# Fitting a nanobody to a STAS/SEC14 domain

A lysine stands out on one helix of the STAS/SEC14 domain-containing protein from Hyphobacterium, a positive charge among largely hydrophobic neighbors. This protein is the target, and the binder is a nanobody.

Target sequence: MPCTIRYLPEHNVFEMRTHGKMTVDEIAAYIPDCMARPEWNEDSQILGIASADADFSDFTIQGYSDVLIPAMVQARAGKYKGLKEAILVEKDLDLAIIKLFEMMATSGPDLKCCVFRDRDEAIAWLTSGD

Starting nanobody: QVQLVESGGGLVQAGGSLRLSCAASGYTSSIYTMGWFRQAPGKEREGVAAMAVKAGYTLYADSVKGRFTISRDKGKNTVYLQMDSLKPEDTATYYCAASDSRSRNIFGFQWGQGTQVTVSS

A model of the two together, with the target as the first chain:
């Protein structure tokens, strides 16, 4: 159930690509793992990728709200207030599933969060000033 | 672009049932998800149940799982929330929400005006 992290120096973006069955706790842990890498800086952004074989069956609304959202909020503390969430999905069903989790998550802090089917669009959004 | 109208709220005794309806109109061909939220006085708005209308995938808050059922009419942009075994804690204003396939932004939801549900003990 590996997640791979790849740094894109041309964009200052860290890709977190996930495969197969995964848990909310695993996804939440990869954010600080990216931030611990030597290439990480205050302008870095994170692109989460759910590969075509991604399996969300162990995700719950409670886990998303109580574990994943707080991890994303904590990552944005201090000088990282500009960190965005971009989620790239490789199939239409996963787009629907992610939008449902985003819809159902507890109304919390104002997070910039977008879901994409096109990788170049996701990276352009992450590196924009919006 | 999309208008959402909720109906079916009311007063019911604990243990009772209600069925909420949400009719979408206007520019509805691109609706991708629909769902129900609720907000009790002094509390944050919380998600209750939602569905991906094309795929039929559903999610429920743990507090309502097994008691509430979201469904839709085939061929219509109407979703329902069947609420059984109601508890006083379910008292809230219930809102319908929809997103469309063209929006990537989580702020792209359209909201209804809300319908009041009151559960007396």
């Amino acid at each position: 159930m590996p997640c791979t992290i790849r740094y894109l120096p041309e964009h200052n973006v860290f890709e977190m690509r996930t495969h197969g069955k995964m848990t909310v706790d695993e996804i939440a842990a990869y954010i600080p793992d990216c931030m611990a890498r030597p290439e990480w800086n205050e302008d870095s952004q994170i692109l989460g990728i759910a590969s075509a074989d991604a399996d969300f069956s162990d995700f719950t609304i409670q886990g998303y709200s109580d574990v994943l959202i707080p991890a994303m909020v904590q990552a944005r503390a201090g000088k990282y207030k500009g960190l965005k969430e971009a989620i790239l999905v490789e199939k239409d069903l996963d787009l629907a599933i992610i939008k449902l989790f985003e819809m159902m998550a507890t109304s919390g802090p104002d997070l910039k969060c977008c879901v994409f089917r096109d990788r170049d669009e996701a990276i352009a959004w992450l590196t924009s000033g919006d | 672009q999309v208008q959402l109208v909720e109906s079916g709220g009311g007063l019911v005794q604990a243990g009772g049932s209600l069925r909420l309806s949400c009719a979408a109109s206007g520019y509805t061909s691109s609706i991708y998800t629909m769902g129900w939220f609720r907000q009790a006085p002094g509390k944050e708005r919380e998600g209750v149940a939602a569905m991906a209308v094309k795929a039929g995938y559903t999610l429920y808050a743990d507090s309502v799982k097994g008691r509430f059922t979201i469904s839709r009419d085939k061929g219509k942009n109407t979703v329902y929330l069947q609420m059984d075994s109601l508890k006083p804690e379910d008292t809230a204003t219930y809102y319908c929400a929809a997103s469309d396939s063209r929006s990537r932004n989580i702020f792209g939801f359209q909201w209804g005006q809300g319908t009041q549900v009151t559960v007396s003990s």

All structures and binding outcomes here are predictions from modeled interfaces, not measurements. Numbering is sequential along each chain and follows no antibody scheme. The starting design, initially the current lead, has no reliable placement on the target.

## Round 1: T to M at position 33, N to V at 105, F to L at 109

These edits are predicted to be harmful and are dropped. They put aliphatic side chains into CDR1 and CDR3, but neither design docks convincingly, so contacts cannot explain why.

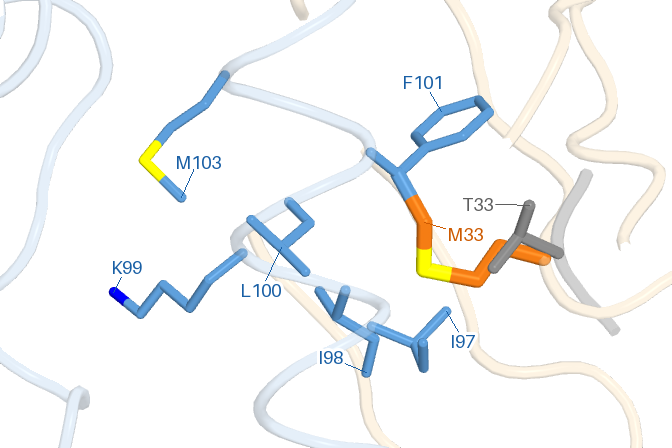
T to M at position 33 near target K99, L100 and M103, with the old side chain gray, the new orange and target residues blue. Dashes in these pictures mark polar contacts in a single prediction; the discussion ignores those that don't recur across predictions.

## Round 2: A to G at position 50, S to P at 103, I to H at 106

The result is a large predicted gain, and this design becomes the current lead. A pose emerges: G50 in CDR2 grazes target L100 and M104, while P103 in CDR3 brushes target K99, C114 and V115. Binder H106 has no consistent partner. Glycine may make room and proline may stiffen the loop, but neither effect is isolated.

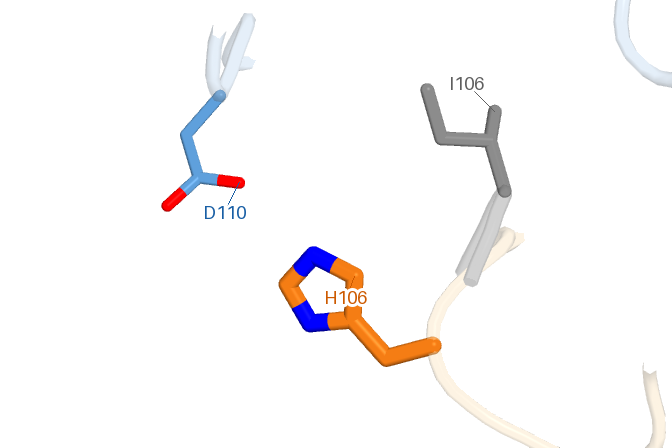
I to H at position 106 near target D110, with the old binder laid onto the new pose.

## Round 3: Y to M at position 32, M to Y at 51, S to I at 99

This combination is predicted to destabilize the complex greatly. In the current lead, Y32 rests against target A96 and K99, while binder M51 and S99 skim target L100 and M103, respectively. The variant has no dependable pose, perhaps through losing one ring and adding bulk elsewhere.

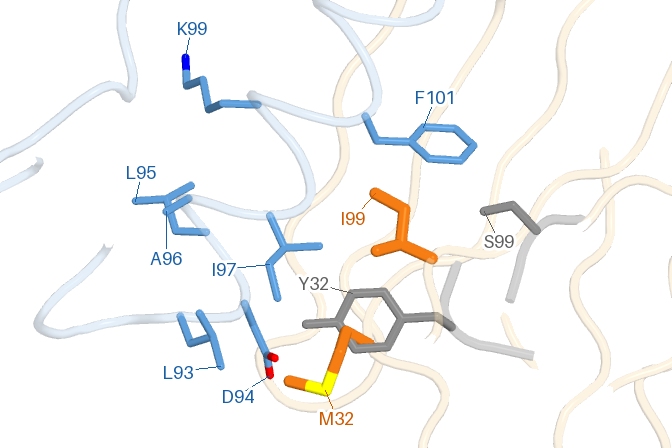
Y to M at position 32 and S to I at 99, with target A96 and K99.

## Round 4: T to I at position 58, A to G at 97, S to G at 99

Affinity is expected to fall sharply. Beforehand, binder T58 just reaches target L100, and binder A97 and S99 graze target M103. Afterward, docking is uncertain. Such light contacts explain little, though two glycines could loosen CDR3.

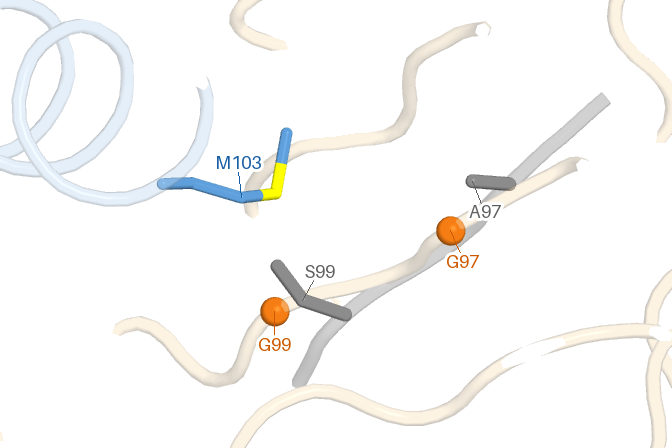
A to G at position 97 and S to G at 99, beside target M103.

## Round 5: F to Y at position 109

This edit is predicted to stabilize the complex and is carried forward. The CDR3 ring still lies against target M103, and the tyrosine adds a hydrogen bond to the backbone of target E102. The hydroxyl seems to supply a polar contact without sacrificing packing.

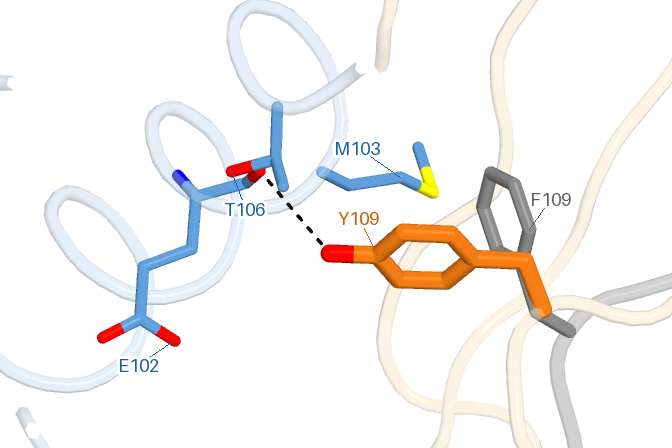
F to Y at position 109, with target E102, M103 and T106.

## Round 6: G to A at position 50, P to N at 103, R to P at 104

A large predicted loss follows. Binder A50 packs against target M104, but binder N103 gives up proline's packing with target C114 and F116, and binder P104 only brushes C114, where arginine packed. Binder R102 also loses its backbone hydrogen bond to target K99. New contacts from binder Y32 and N105 apparently fail to compensate.

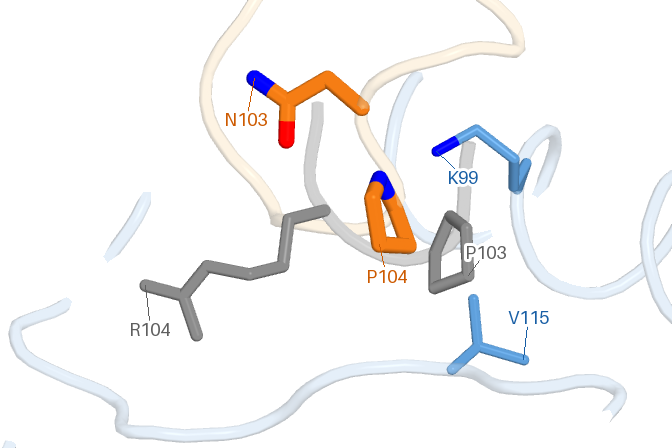
P to N at position 103 and R to P at 104 near target K99 and V115, with the old binder laid onto the new pose.

## Round 7: T to Y at position 33, M to W at 51, R to E at 102

The trio is predicted to be very harmful. In the current lead, T33 nestles against target K99 and L100, M51 grazes L100, and the backbone of R102 bonds to K99. No credible pose remains, possibly because two large rings crowd the helix.

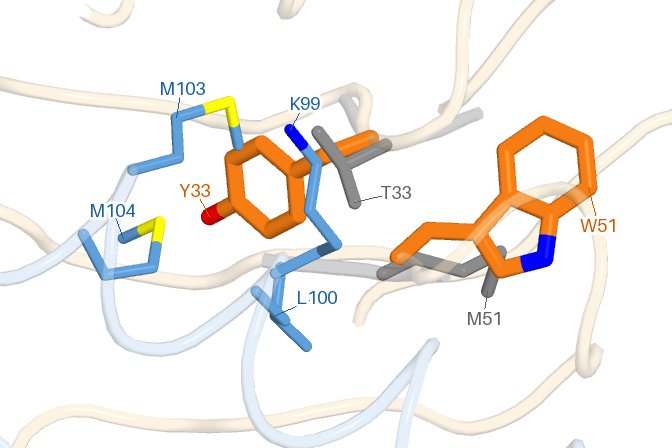
T to Y at position 33 and M to W at 51, laid onto the earlier pose near target K99 and L100.

## Round 8: T to W at position 33, G to F at 50, R to F at 104

These edits are expected to reduce affinity greatly. Aromatic rings replace small binder residues facing target K99, L100 and M104, along with the arginine against target C114. The variant cannot be placed reliably, suggesting that even a hydrophobic surface has limited room.

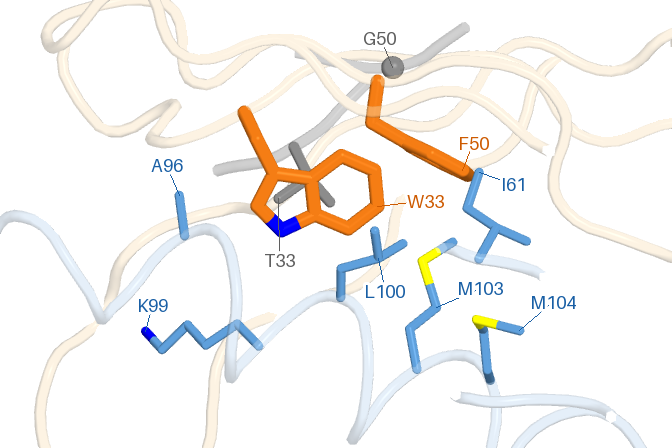
T to W at position 33 and G to F at 50, with target K99, L100 and M104.

## Round 9: Y to T at position 32, Y to T at 57, S to H at 99

The predicted loss is large. Binder Y32 had covered target A96 and K99, and binder Y57 target I97 and L100. Threonines probably cannot span those surfaces, and histidine adds bulk near target M103. No trustworthy pose results.

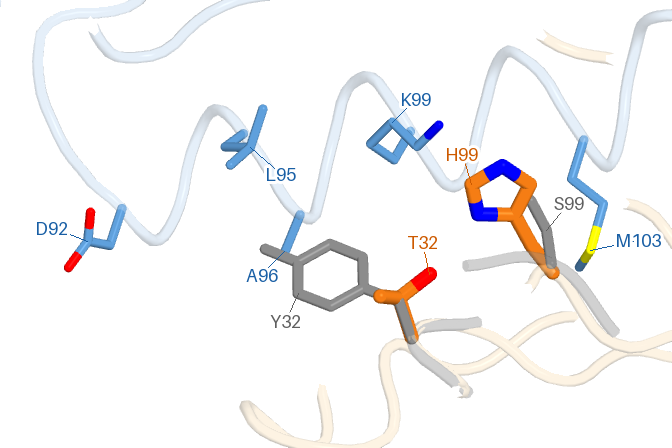
Y to T at position 32 and S to H at 99, laid onto the earlier pose near target A96, K99 and M103.

## Round 10: S to D at position 99

The edit is expected to reduce affinity. Where serine grazed target M103, aspartate forms a salt bridge with target K99. However, binder L59 loses its packing with target M104, and binder P103 with target F116. The ion pair may not repay those losses and the cost of desolvating a charge.

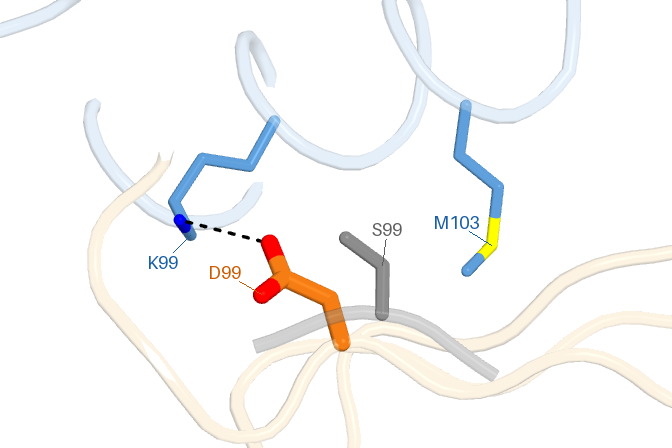
S to D at position 99, with target K99 and M103.

## Round 11: G to D at position 35, T to M at 58, Y to Q at 109

This set is predicted to destabilize the complex severely. It removes the ring against target M103 and puts a charge where binder G35 skimmed target M103 and M104. Either could explain why docking becomes uncertain, as could the methionine near target L100.

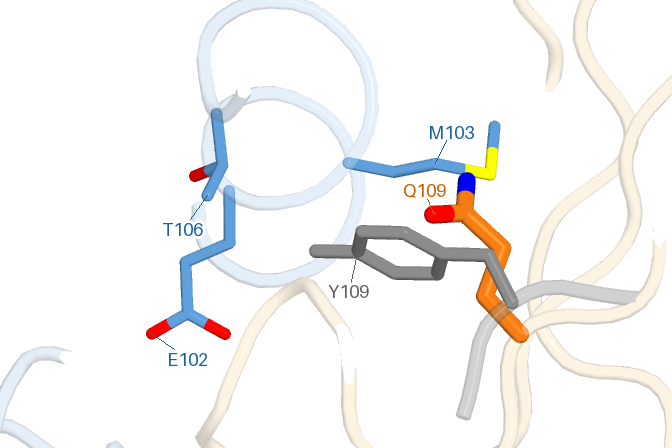
Y to Q at position 109, laid onto the earlier pose near target E102, M103 and T106.

## Round 12: L to G at position 59

Alone, this edit brings a large predicted loss. The CDR2 leucine fits against a hydrophobic cluster of target I61, L100, F101 and M104. With glycine there is no convincing pose, suggesting that the side chain is an anchor.

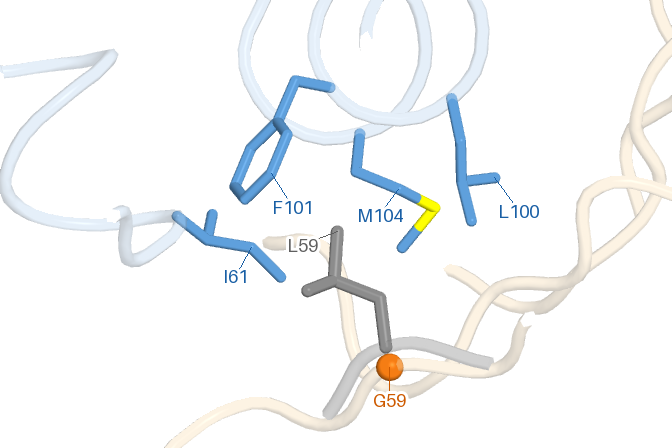
L to G at position 59, laid onto the earlier pose near target I61, L100, F101 and M104.

## Round 13: T to V at position 33, G to S at 50, R to T at 102

Together these are predicted to be very harmful. Binder V33 keeps target L100 but loses K99, binder S50 presses on target M104, and binder T102 preserves the backbone bond to K99. Binder L59 loses M104, perhaps displaced by the serine, and binder Y109 loses its bond to target E102.

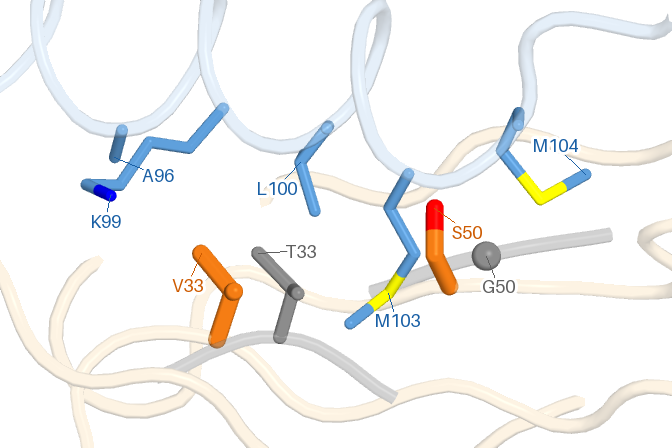
T to V at position 33 and G to S at 50, with target K99, L100 and M104.

## Round 14: Y to R at position 32, L to I at 59, Y to R at 109

The edits are predicted to be harmless but offer no gain, so the current lead stays. Binder I59 meets the same cluster as leucine, and binder R109 lies along target M103 and bonds to its backbone. Binder R32 loses the tyrosine's contacts, which may therefore be dispensable.

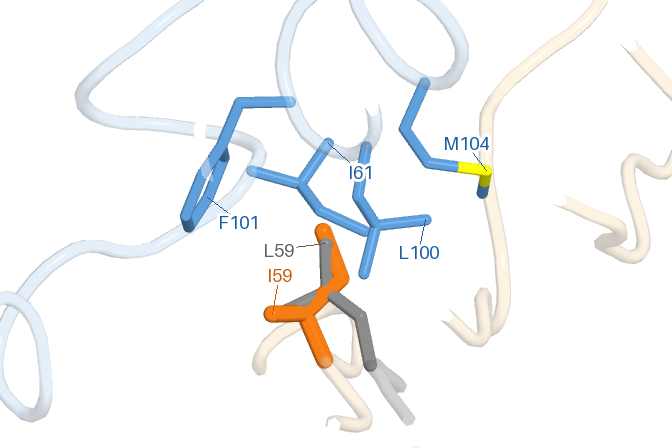
L to I at position 59, with target I61, L100, F101 and M104.

## Round 15: D to L at position 100

Expected affinity drops steeply. The backbone hydrogen bonds from binder positions 100 and 102 to target K99 both disappear, and the leucine finds no lasting partner, although binder F107 now meets K99. Aspartate may hold CDR3 in a shape that receives the lysine.

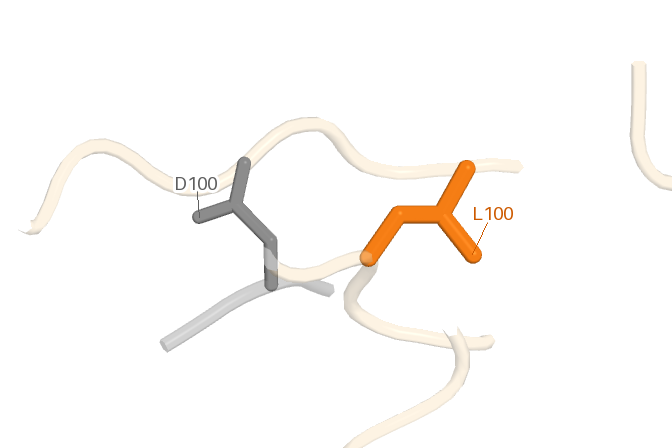
D to L at position 100, with no target residue close enough to draw.

## Round 16: T to E at position 33, V to T at 53, A to V at 55

This combination is expected to enhance affinity and becomes the current lead. Binder E33 retains packing with target K99 and L100, binder V55 turns a glancing contact with target L93 into packing, and binder position 53 remains unengaged. Binder Y109 trades its bond to target E102 for packing with target T106, while binder Y32 loses its packing.

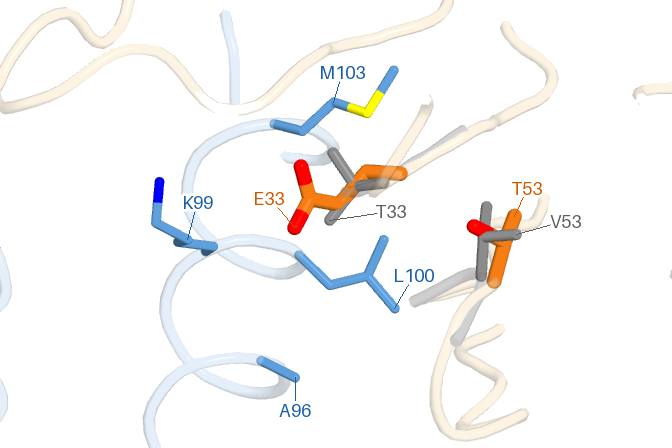
T to E at position 33 and V to T at 53, with target A96, K99, L100 and M103.

## Round 17: E to T at position 33

The reversal causes a large predicted loss, so glutamate stays. Threonine keeps target K99 and L100 and adds M103, and binder Y32 and Y109 recover their earlier contacts, though Y109 leaves target T106. Packing alone does not explain the outcome. Glutamate's charge may complement K99, although no salt bridge is modeled.

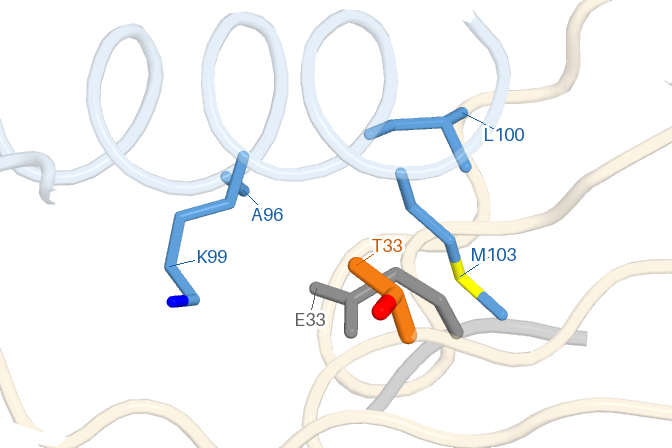
E to T at position 33, with target A96, K99, L100 and M103.

## The resulting design

The best design comes from round 16 and also carries the edits of rounds 2 and 5. Its predicted gain over the start is large, and its interface is modeled with moderate confidence.

Final sequence: QVQLVESGGGLVQAGGSLRLSCAASGYTSSIYEMGWFRQAPGKEREGVAGMATKVGYTLYADSVKGRFTISRDKGKNTVYLQMDSLKPEDTATYYCAASDSRPRNHFGYQWGQGTQVTVSS

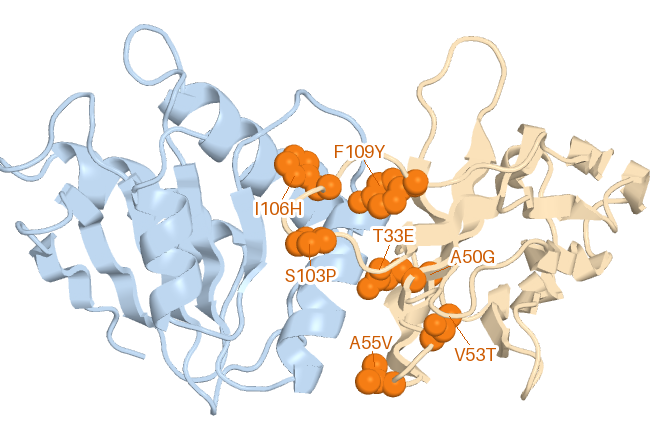
The whole final complex, with the target pale blue, the binder pale orange and side chains that differ from the start as orange spheres.

## What this target wants

The predictions favor hydrophobic cover for the target helix. Binder position 59 suits leucine, or probably isoleucine, against target I61, L100 and F101. Around it, binder Y57 covers target I97 and L100, binder V55 meets target L93, and framework F37 meets target M103 and M104.

Near target K99, they favor glutamate at binder position 33 and aspartate at 100. Binder position 109 suits a side chain such as tyrosine, which lies along target M103 and has a polar tip. Binder R104 packs against target C114, and binder H106 ends up hydrogen-bonded to target D110.

They disfavor glycine at binder position 59, leucine at 100 and aspartate at 99, despite its salt bridge. Large rings at 33, 50 or 51 and replacement of binder G50 or P103 also look unfavorable, though that evidence comes only from combined edits.